Q: The target is a DUF3143 domain-containing protein from Cyanobacterium.

Target sequence: MASLSPTSPLYSYPLPAIEDWLKSMGCQQNTQQLNCWYLSKEHWEAEITLETEDININYLQAGADGTDIKRAFRYSLSRQDIEDAIFSGP

Starting minibinder: NNLEKEAHLSKEEIVASFKEDLKKRLDEEDKEFMKMMVKGLSDFMNMLIKSGLPEEIQLEKLKLRRNAFLLKVYKYLEEKEKKKNQ

This is the structural model for those sequences.
């Protein structure tokens, strides 16, 4: 963390380091789909999927009509910006 | 620590680190797959070196491809596990 500034792009983190970051934020890895992660918060829950071009988040049933809200973030964004965008909730 | 070293790696060191990550995830039975993935990333690195792109852009593209290849390793491992359960 000290050598990788929170303002550094997420792609600068090797995949194992991205995974450690997701764990530290309370996410649990899907054992059947290793690039998929689950997060349950008091008032919302989400699936995070690590894709080749971006990190995807699906906020389950978070829409006003009970539909999912889906967002994607390019790995060129900073780790801190992605963290703030994802873990602040829908 | 590993994150501190990773931030300052050369392109050659990024490929070497990727190979070490694969050794941790794969068995002797996977050696041909590992050779293919390491060769693929190394060939991509060599293409970047010849491209004339700015060094920072070359590093960006290599780091992105390295992570994408690790995701492909996950798909390989998932398929391997499915075959064992059939």

A: All structures and outcomes here are computed predictions, with none tested by experiment.

Q: Binder E81, in helix 3, has no steady contact with the target. Would you expect E81A to loosen the binder's hold?

A: No, the predicted hold is about the same. Alanine makes no lasting contact either, and the starting design remains the baseline.

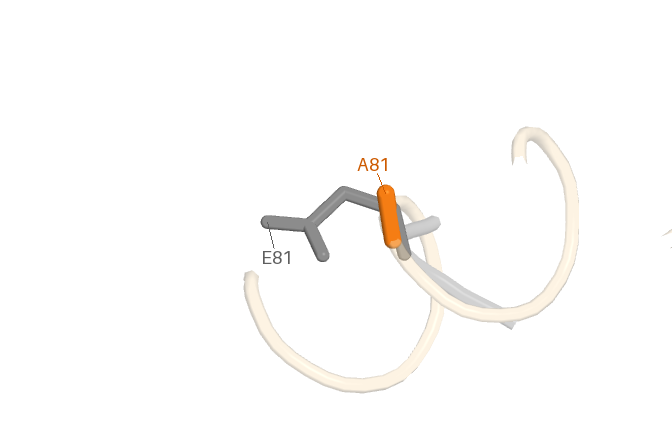
E81A, with the old side chain gray and the new one orange; target residues, blue in these close-ups, are too distant to appear. Dashes in these pictures mark polar contacts in a single prediction; the discussion ignores those that don't recur across predictions.

Q: Also in helix 3, A68 rests against target T52, while E78 touches target L34 and hydrogen-bonds to its backbone. How does A68L with E78F change binding?

A: It erodes predicted binding severely, so the baseline stays. L68 still meets T52, but F78 lies against target Q32 and Q33 and cannot form the hydrogen bond. That loss or crowding by leucine could be responsible.

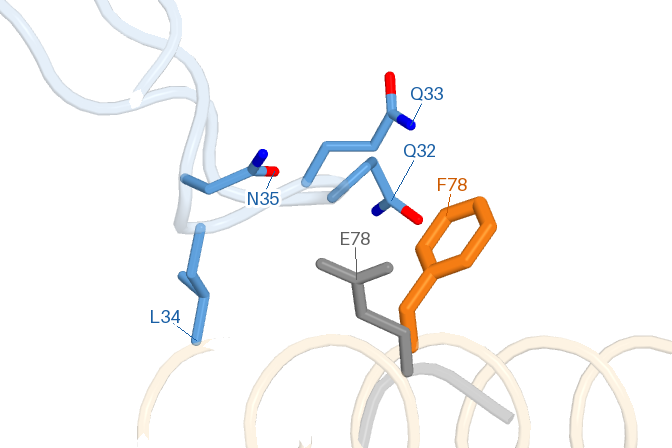
E78F beside target Q32, Q33, L34 and N35.

Q: Binder loop residue A7 grazes target L4, and F69 in helix 3 has no steady contact. Does A7P with F69I give the target a stronger partner?

A: Yes, a stronger one in the model, and this candidate becomes the baseline. Neither new residue holds onto the target, and binder L3 loses contact with target L4. Proline may stiffen the loop, or isoleucine may suit the fold, but neither is tested alone.

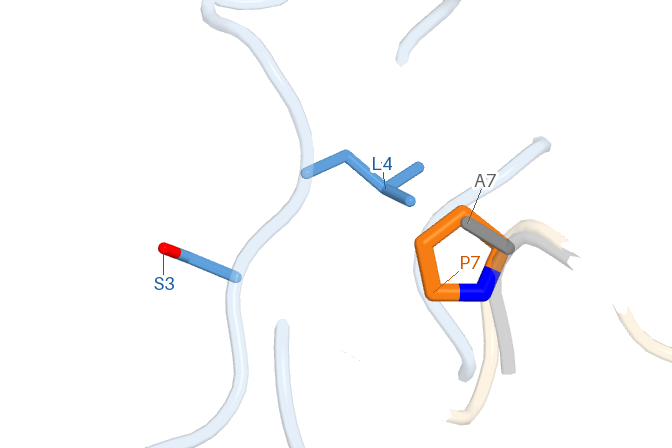
A7P near target S3 and L4.

Q: The new P7 has no lasting target contact. True or false: P7Y would cost some binding.

A: False; predicted binding is retained. Tyrosine only brushes target S3, S5 and S8, apparently too lightly to matter. The baseline keeps proline.

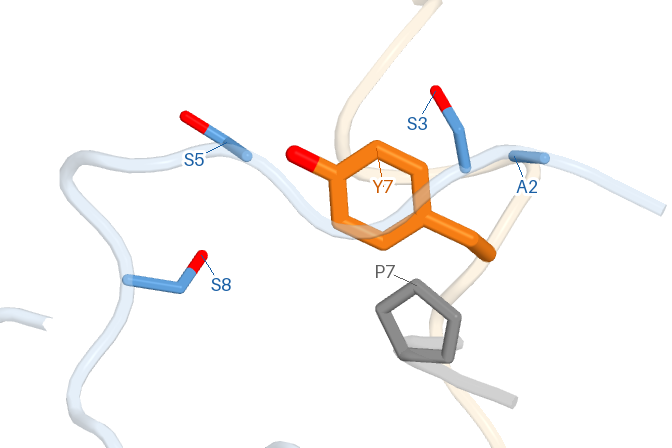
P7Y near target A2, S3, S5 and S8, with the old binder overlaid on the new pose.

Q: Binder E6 in the loop and R66 in helix 3 both lean on target P14, and R66 hydrogen-bonds to the backbone of target Y11. Would E6L with R66F be worth keeping?

A: No, predicted binding declines sharply. Both replacements still reach P14, but the hydrogen bond disappears and binder L71 leaves target L50. Arginine may supply a polar anchor that a ring cannot, although E6L could share the blame.

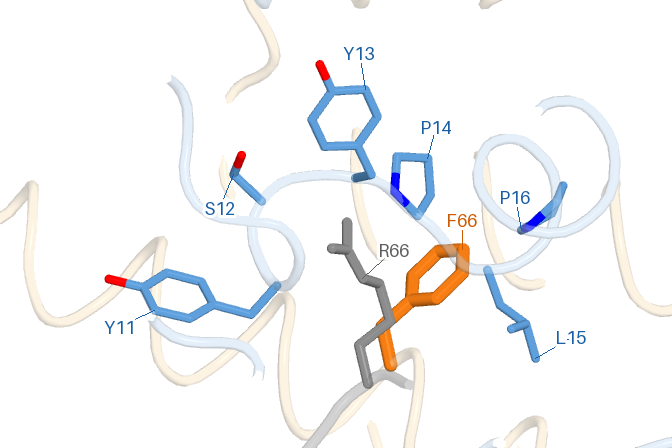
R66F beside the target stretch from Y11 to P16.

Q: E81 still has no steady target contact. Would you expect E81A to loosen the hold of the baseline carrying P7 and I69?

A: No, here it tightens the predicted hold and is carried forward. A81 stays clear of the target, and binder N67 stops packing against target L15. Alanine favors helices, but the contacts explain neither the gain nor its earlier absence.

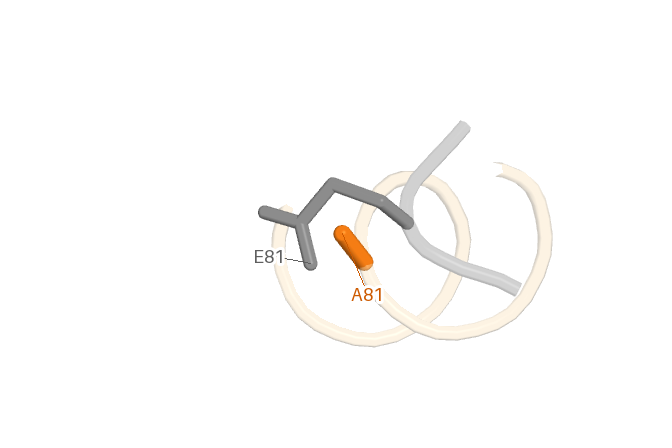
E81A, with no target residue close enough to draw.

Q: In this baseline, binder E6 just skims target S8 and S12. What does E6W do to binding?

A: It leaves predicted binding much as it is, and is not adopted. Tryptophan covers target Y13 and P14, and binder P7 reaches target S12 and Y13. Binder R66 gains a hydrogen bond to the target backbone at Y13 while N67 loses its own at Y11, so the changes may cancel.

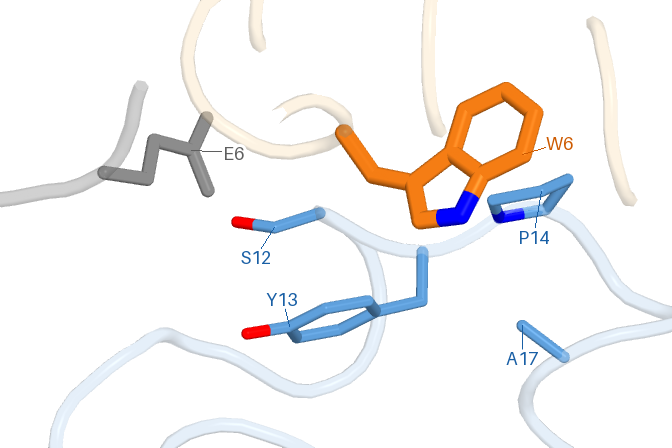
E6W near target S12, Y13, P14 and A17, with the old binder overlaid on the new pose.

Q: Binder R66 grips target P14 and the Y11 backbone. Further along helix 3, Y74 sits against target L15, L34 and N35 and hydrogen-bonds to E19. Does R66Y with Y74W make a stronger partner?

A: No, a far weaker one by prediction, so both are dropped. The binder cannot be placed reliably, leaving no new contacts to interpret. Replacing two hydrogen-bonding side chains may disrupt the fit, but their effects cannot be separated.

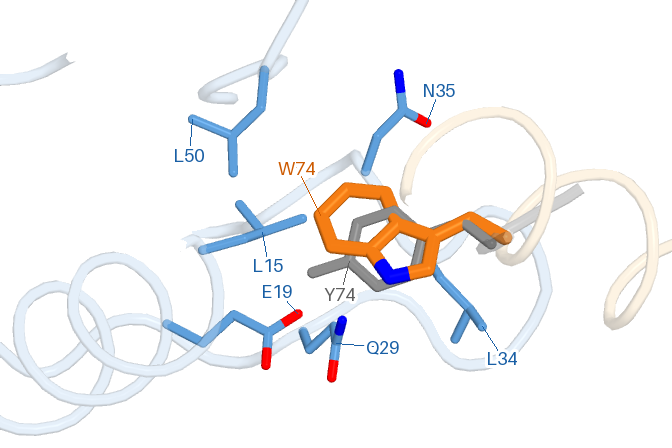
Y74W with target L15, E19, Q29, L34, N35 and L50.

Q: Binder E4, in the loop, makes no regular contact with the target. True or false: E4V would cost some binding.

A: False; computed binding holds about level. Valine finds no partner either, suggesting that this charge matters little. The baseline stands.

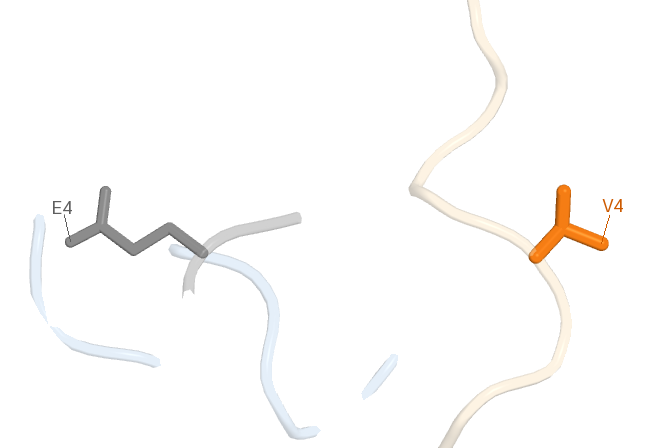
E4V, with the old binder overlaid on the new pose and no target residue in range.

Q: Binder loop residue K5 has no steady contact, while E78 lies along target Q32, Q33 and L34, bonded to the L34 backbone. Would K5A with E78A be worth adopting?

A: No, modelled binding falls steeply. A5 remains unengaged, and A78 only grazes Q32. Losing the hydrogen bond and packing at 78 is the likelier cause, though K5A is not ruled out.

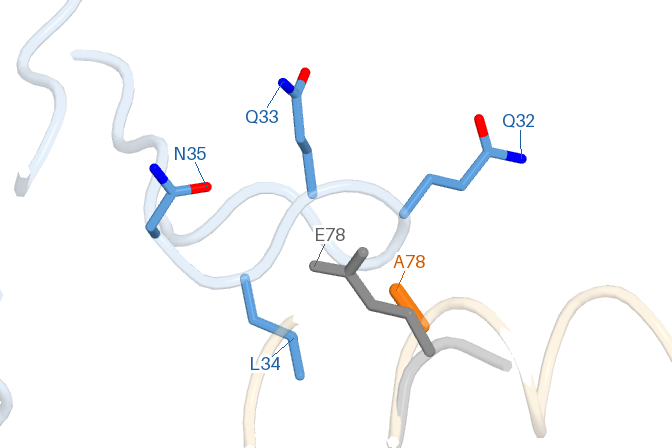
E78A beside target Q32, Q33, L34 and N35.

Q: Would you expect E78D, which shortens that same side chain on target Q32 to L34, to loosen the hold?

A: No, the predicted hold is essentially unchanged, and E78 stays. Aspartate keeps the backbone hydrogen bond and touches Q33 and L34, while nearby packing shifts a little. Both candidates lacking that bond fare badly, which suggests the bond matters more than side-chain length.

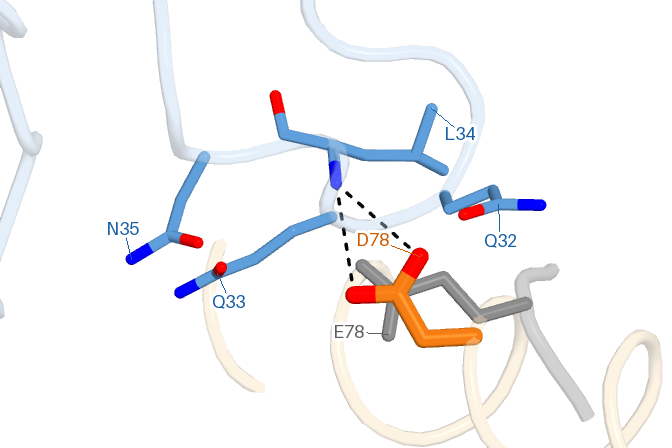
E78D beside target Q32, Q33, L34 and N35.

Q: Binder loop residue L3 no longer has a steady target contact. How does L3Q change binding?

A: Predicted binding stays about where it is, as does the baseline. Glutamine also stays off the target, so a hydrophobic side chain seems unnecessary here.

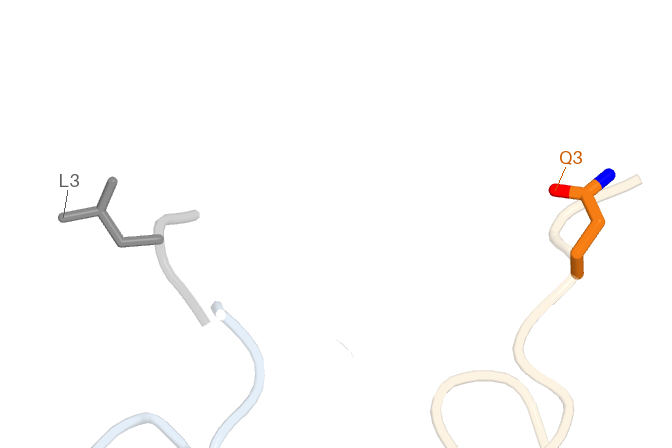
L3Q, with the old binder overlaid on the new pose and no target residue nearby.

Q: Binder D21, in helix 1, rests on target P16. Does D21F give the target a stronger partner?

A: No, a much weaker one is predicted, and D21 stays. Phenylalanine still meets P16, but helix 3 contacts shift: binder A68 and L71 settle on target T52, N67 loses its bond to the target Y11 backbone, and Y74 leaves target N35. The bulky ring may push the binder out of position.

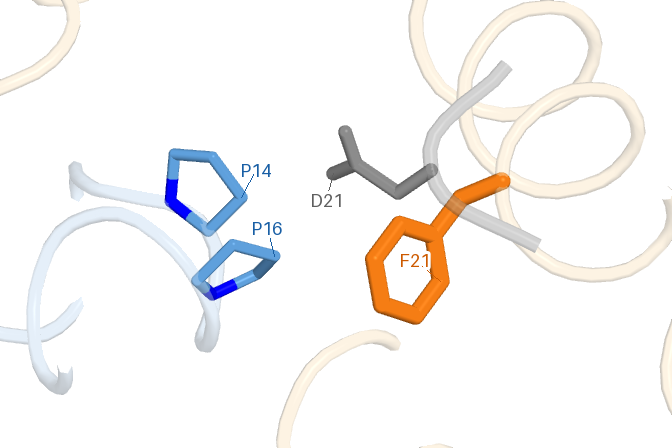
D21F next to target P14 and P16.

Q: Back at binder L3, which lacks a lasting contact, true or false: L3I would cost some binding.

A: False; binding is predicted to be retained. Isoleucine engages nothing steadily, again suggesting a tolerant position. Leucine stays.

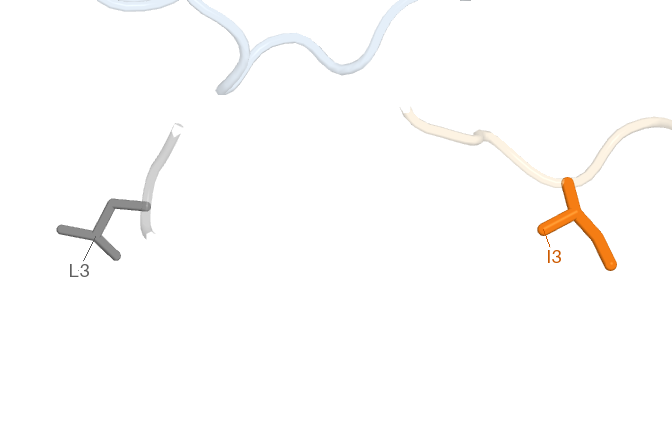
L3I, with the old binder overlaid on the new pose and no target residue within reach.

Q: Binder A68 now touches target T52 only lightly. Would A68G be worth keeping?

A: No, predicted binding declines. Glycine still skims T52, but binder D21 leaves target P16 and N67 loses its bond to the target Y11 backbone, despite added packing on target L15 and E19. Glycine's flexibility probably unsettles helix 3.

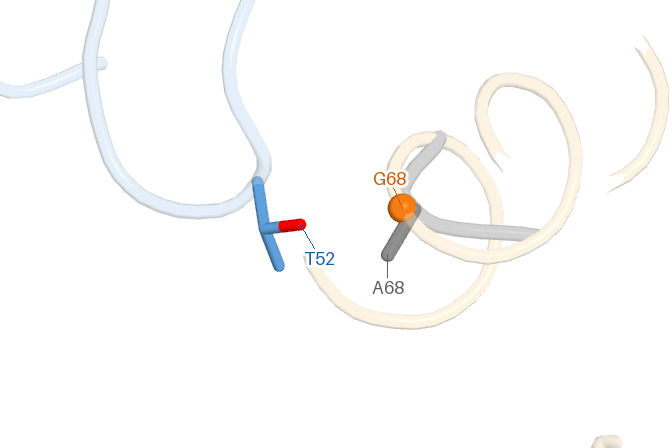
A68G beside target T52.

Q: Binder K63, in helix 3, lies against target Y11. Would you expect K63G to loosen the hold?

A: Yes, the predicted hold loosens greatly, so K63 stays. Glycine hardly reaches Y11, and binder N67 loses its bond to that residue's backbone, though R66 gains one to target Y13. Lysine's long carbon chain probably both covers the tyrosine and supports the helix.

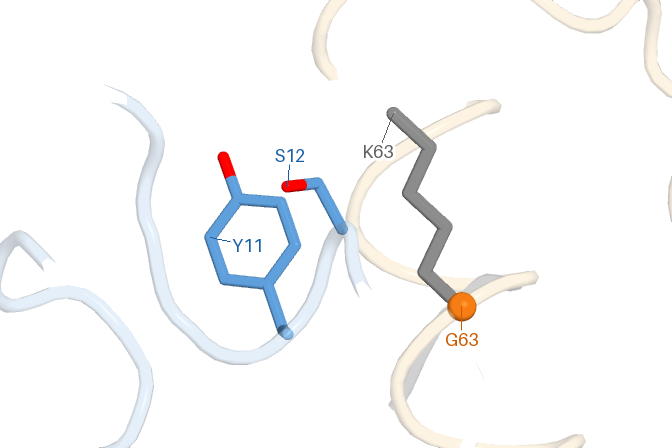
K63G beside target Y11 and S12.

Q: Binder L70, also in helix 3, packs against target L15. What does L70M do to binding?

A: It boosts predicted binding and joins the baseline. Methionine keeps the contact, binder N67 and L71 now also press on L15, and binder P7 reaches target A2. A flexible, unbranched side chain may let its neighbors close around the target leucine.

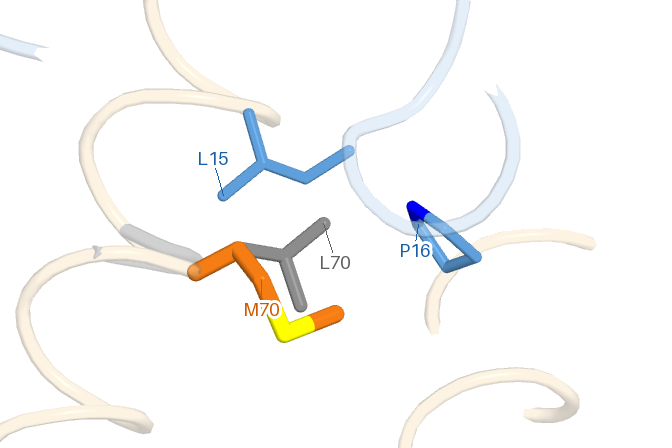
L70M beside target L15 and P16.

Q: Binder N67 touches target L15 and hydrogen-bonds to the target backbone at Y11, Y13 and L15. K75, in the same helix, brushes target Q33 and N35. Does N67Q with K75I make a stronger partner?

A: No, a weaker one in the model, so neither is kept. Q67 trades those backbone bonds for packing and a hydrogen bond with target Y75, I75 makes no steady contact, and binder L71 leaves L15. New contacts with target S8 and S12 apparently fail to compensate. Glutamine may be too long for the backbone site, though K75I could contribute.

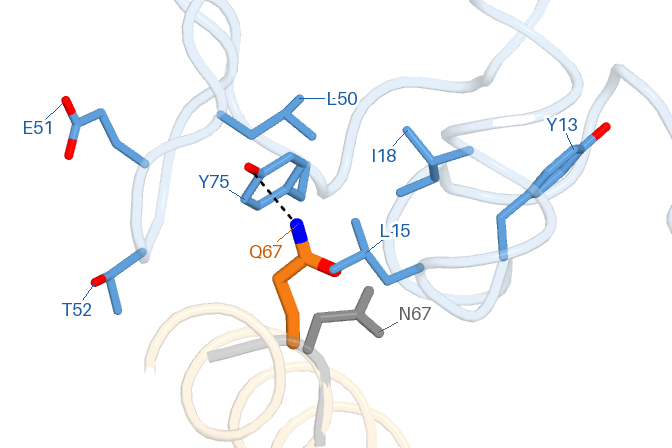
N67Q among target Y13, L15, I18, L50, E51, T52 and Y75.

Q: Which design is best overall?

A: The one carrying A7P, F69I, L70M and E81A, which is predicted to bind far better than the start, with a confidently modelled interface.

Final sequence: NNLEKEPHLSKEEIVASFKEDLKKRLDEEDKEFMKMMVKGLSDFMNMLIKSGLPEEIQLEKLKLRRNAIMLKVYKYLEEKAKKKNQ

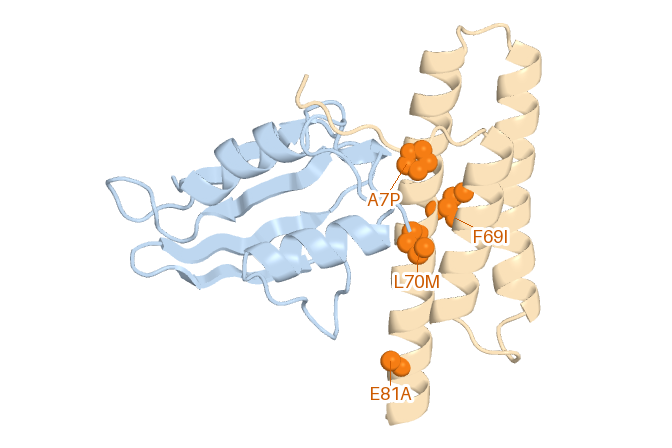
The final complex, with the target pale blue, the binder pale orange and the mutated side chains as orange spheres.

Q: What does this target want from a binder?

A: The predictions favor one helix pairing hydrophobic packing with hydrogen bonds to exposed target backbone. Binder M70, L71 and Y74 surround target L15, with Y74 also bonding to target E19. Binder E60, K63 and L64 cover target Y11. Hydrogen bonds to the target backbone come from R66 at Y11, N67 at Y11, Y13 and L15, and glutamate or aspartate at binder position 78, facing target L34. From helix 1, D21 rests on target P16 and R25 forms a salt bridge with target E19.

The predictions argue against glycine at binder positions 63 and 68 and a bulky ring at 21. Replacing the hydrogen-bonding residues at 66, 67 and 74, or removing the acid at 78, also looks costly, though that evidence comes from paired mutations. Binder loop positions 3, 4, 6 and 7 appear tolerant, and extra bulk there brings no clear predicted gain.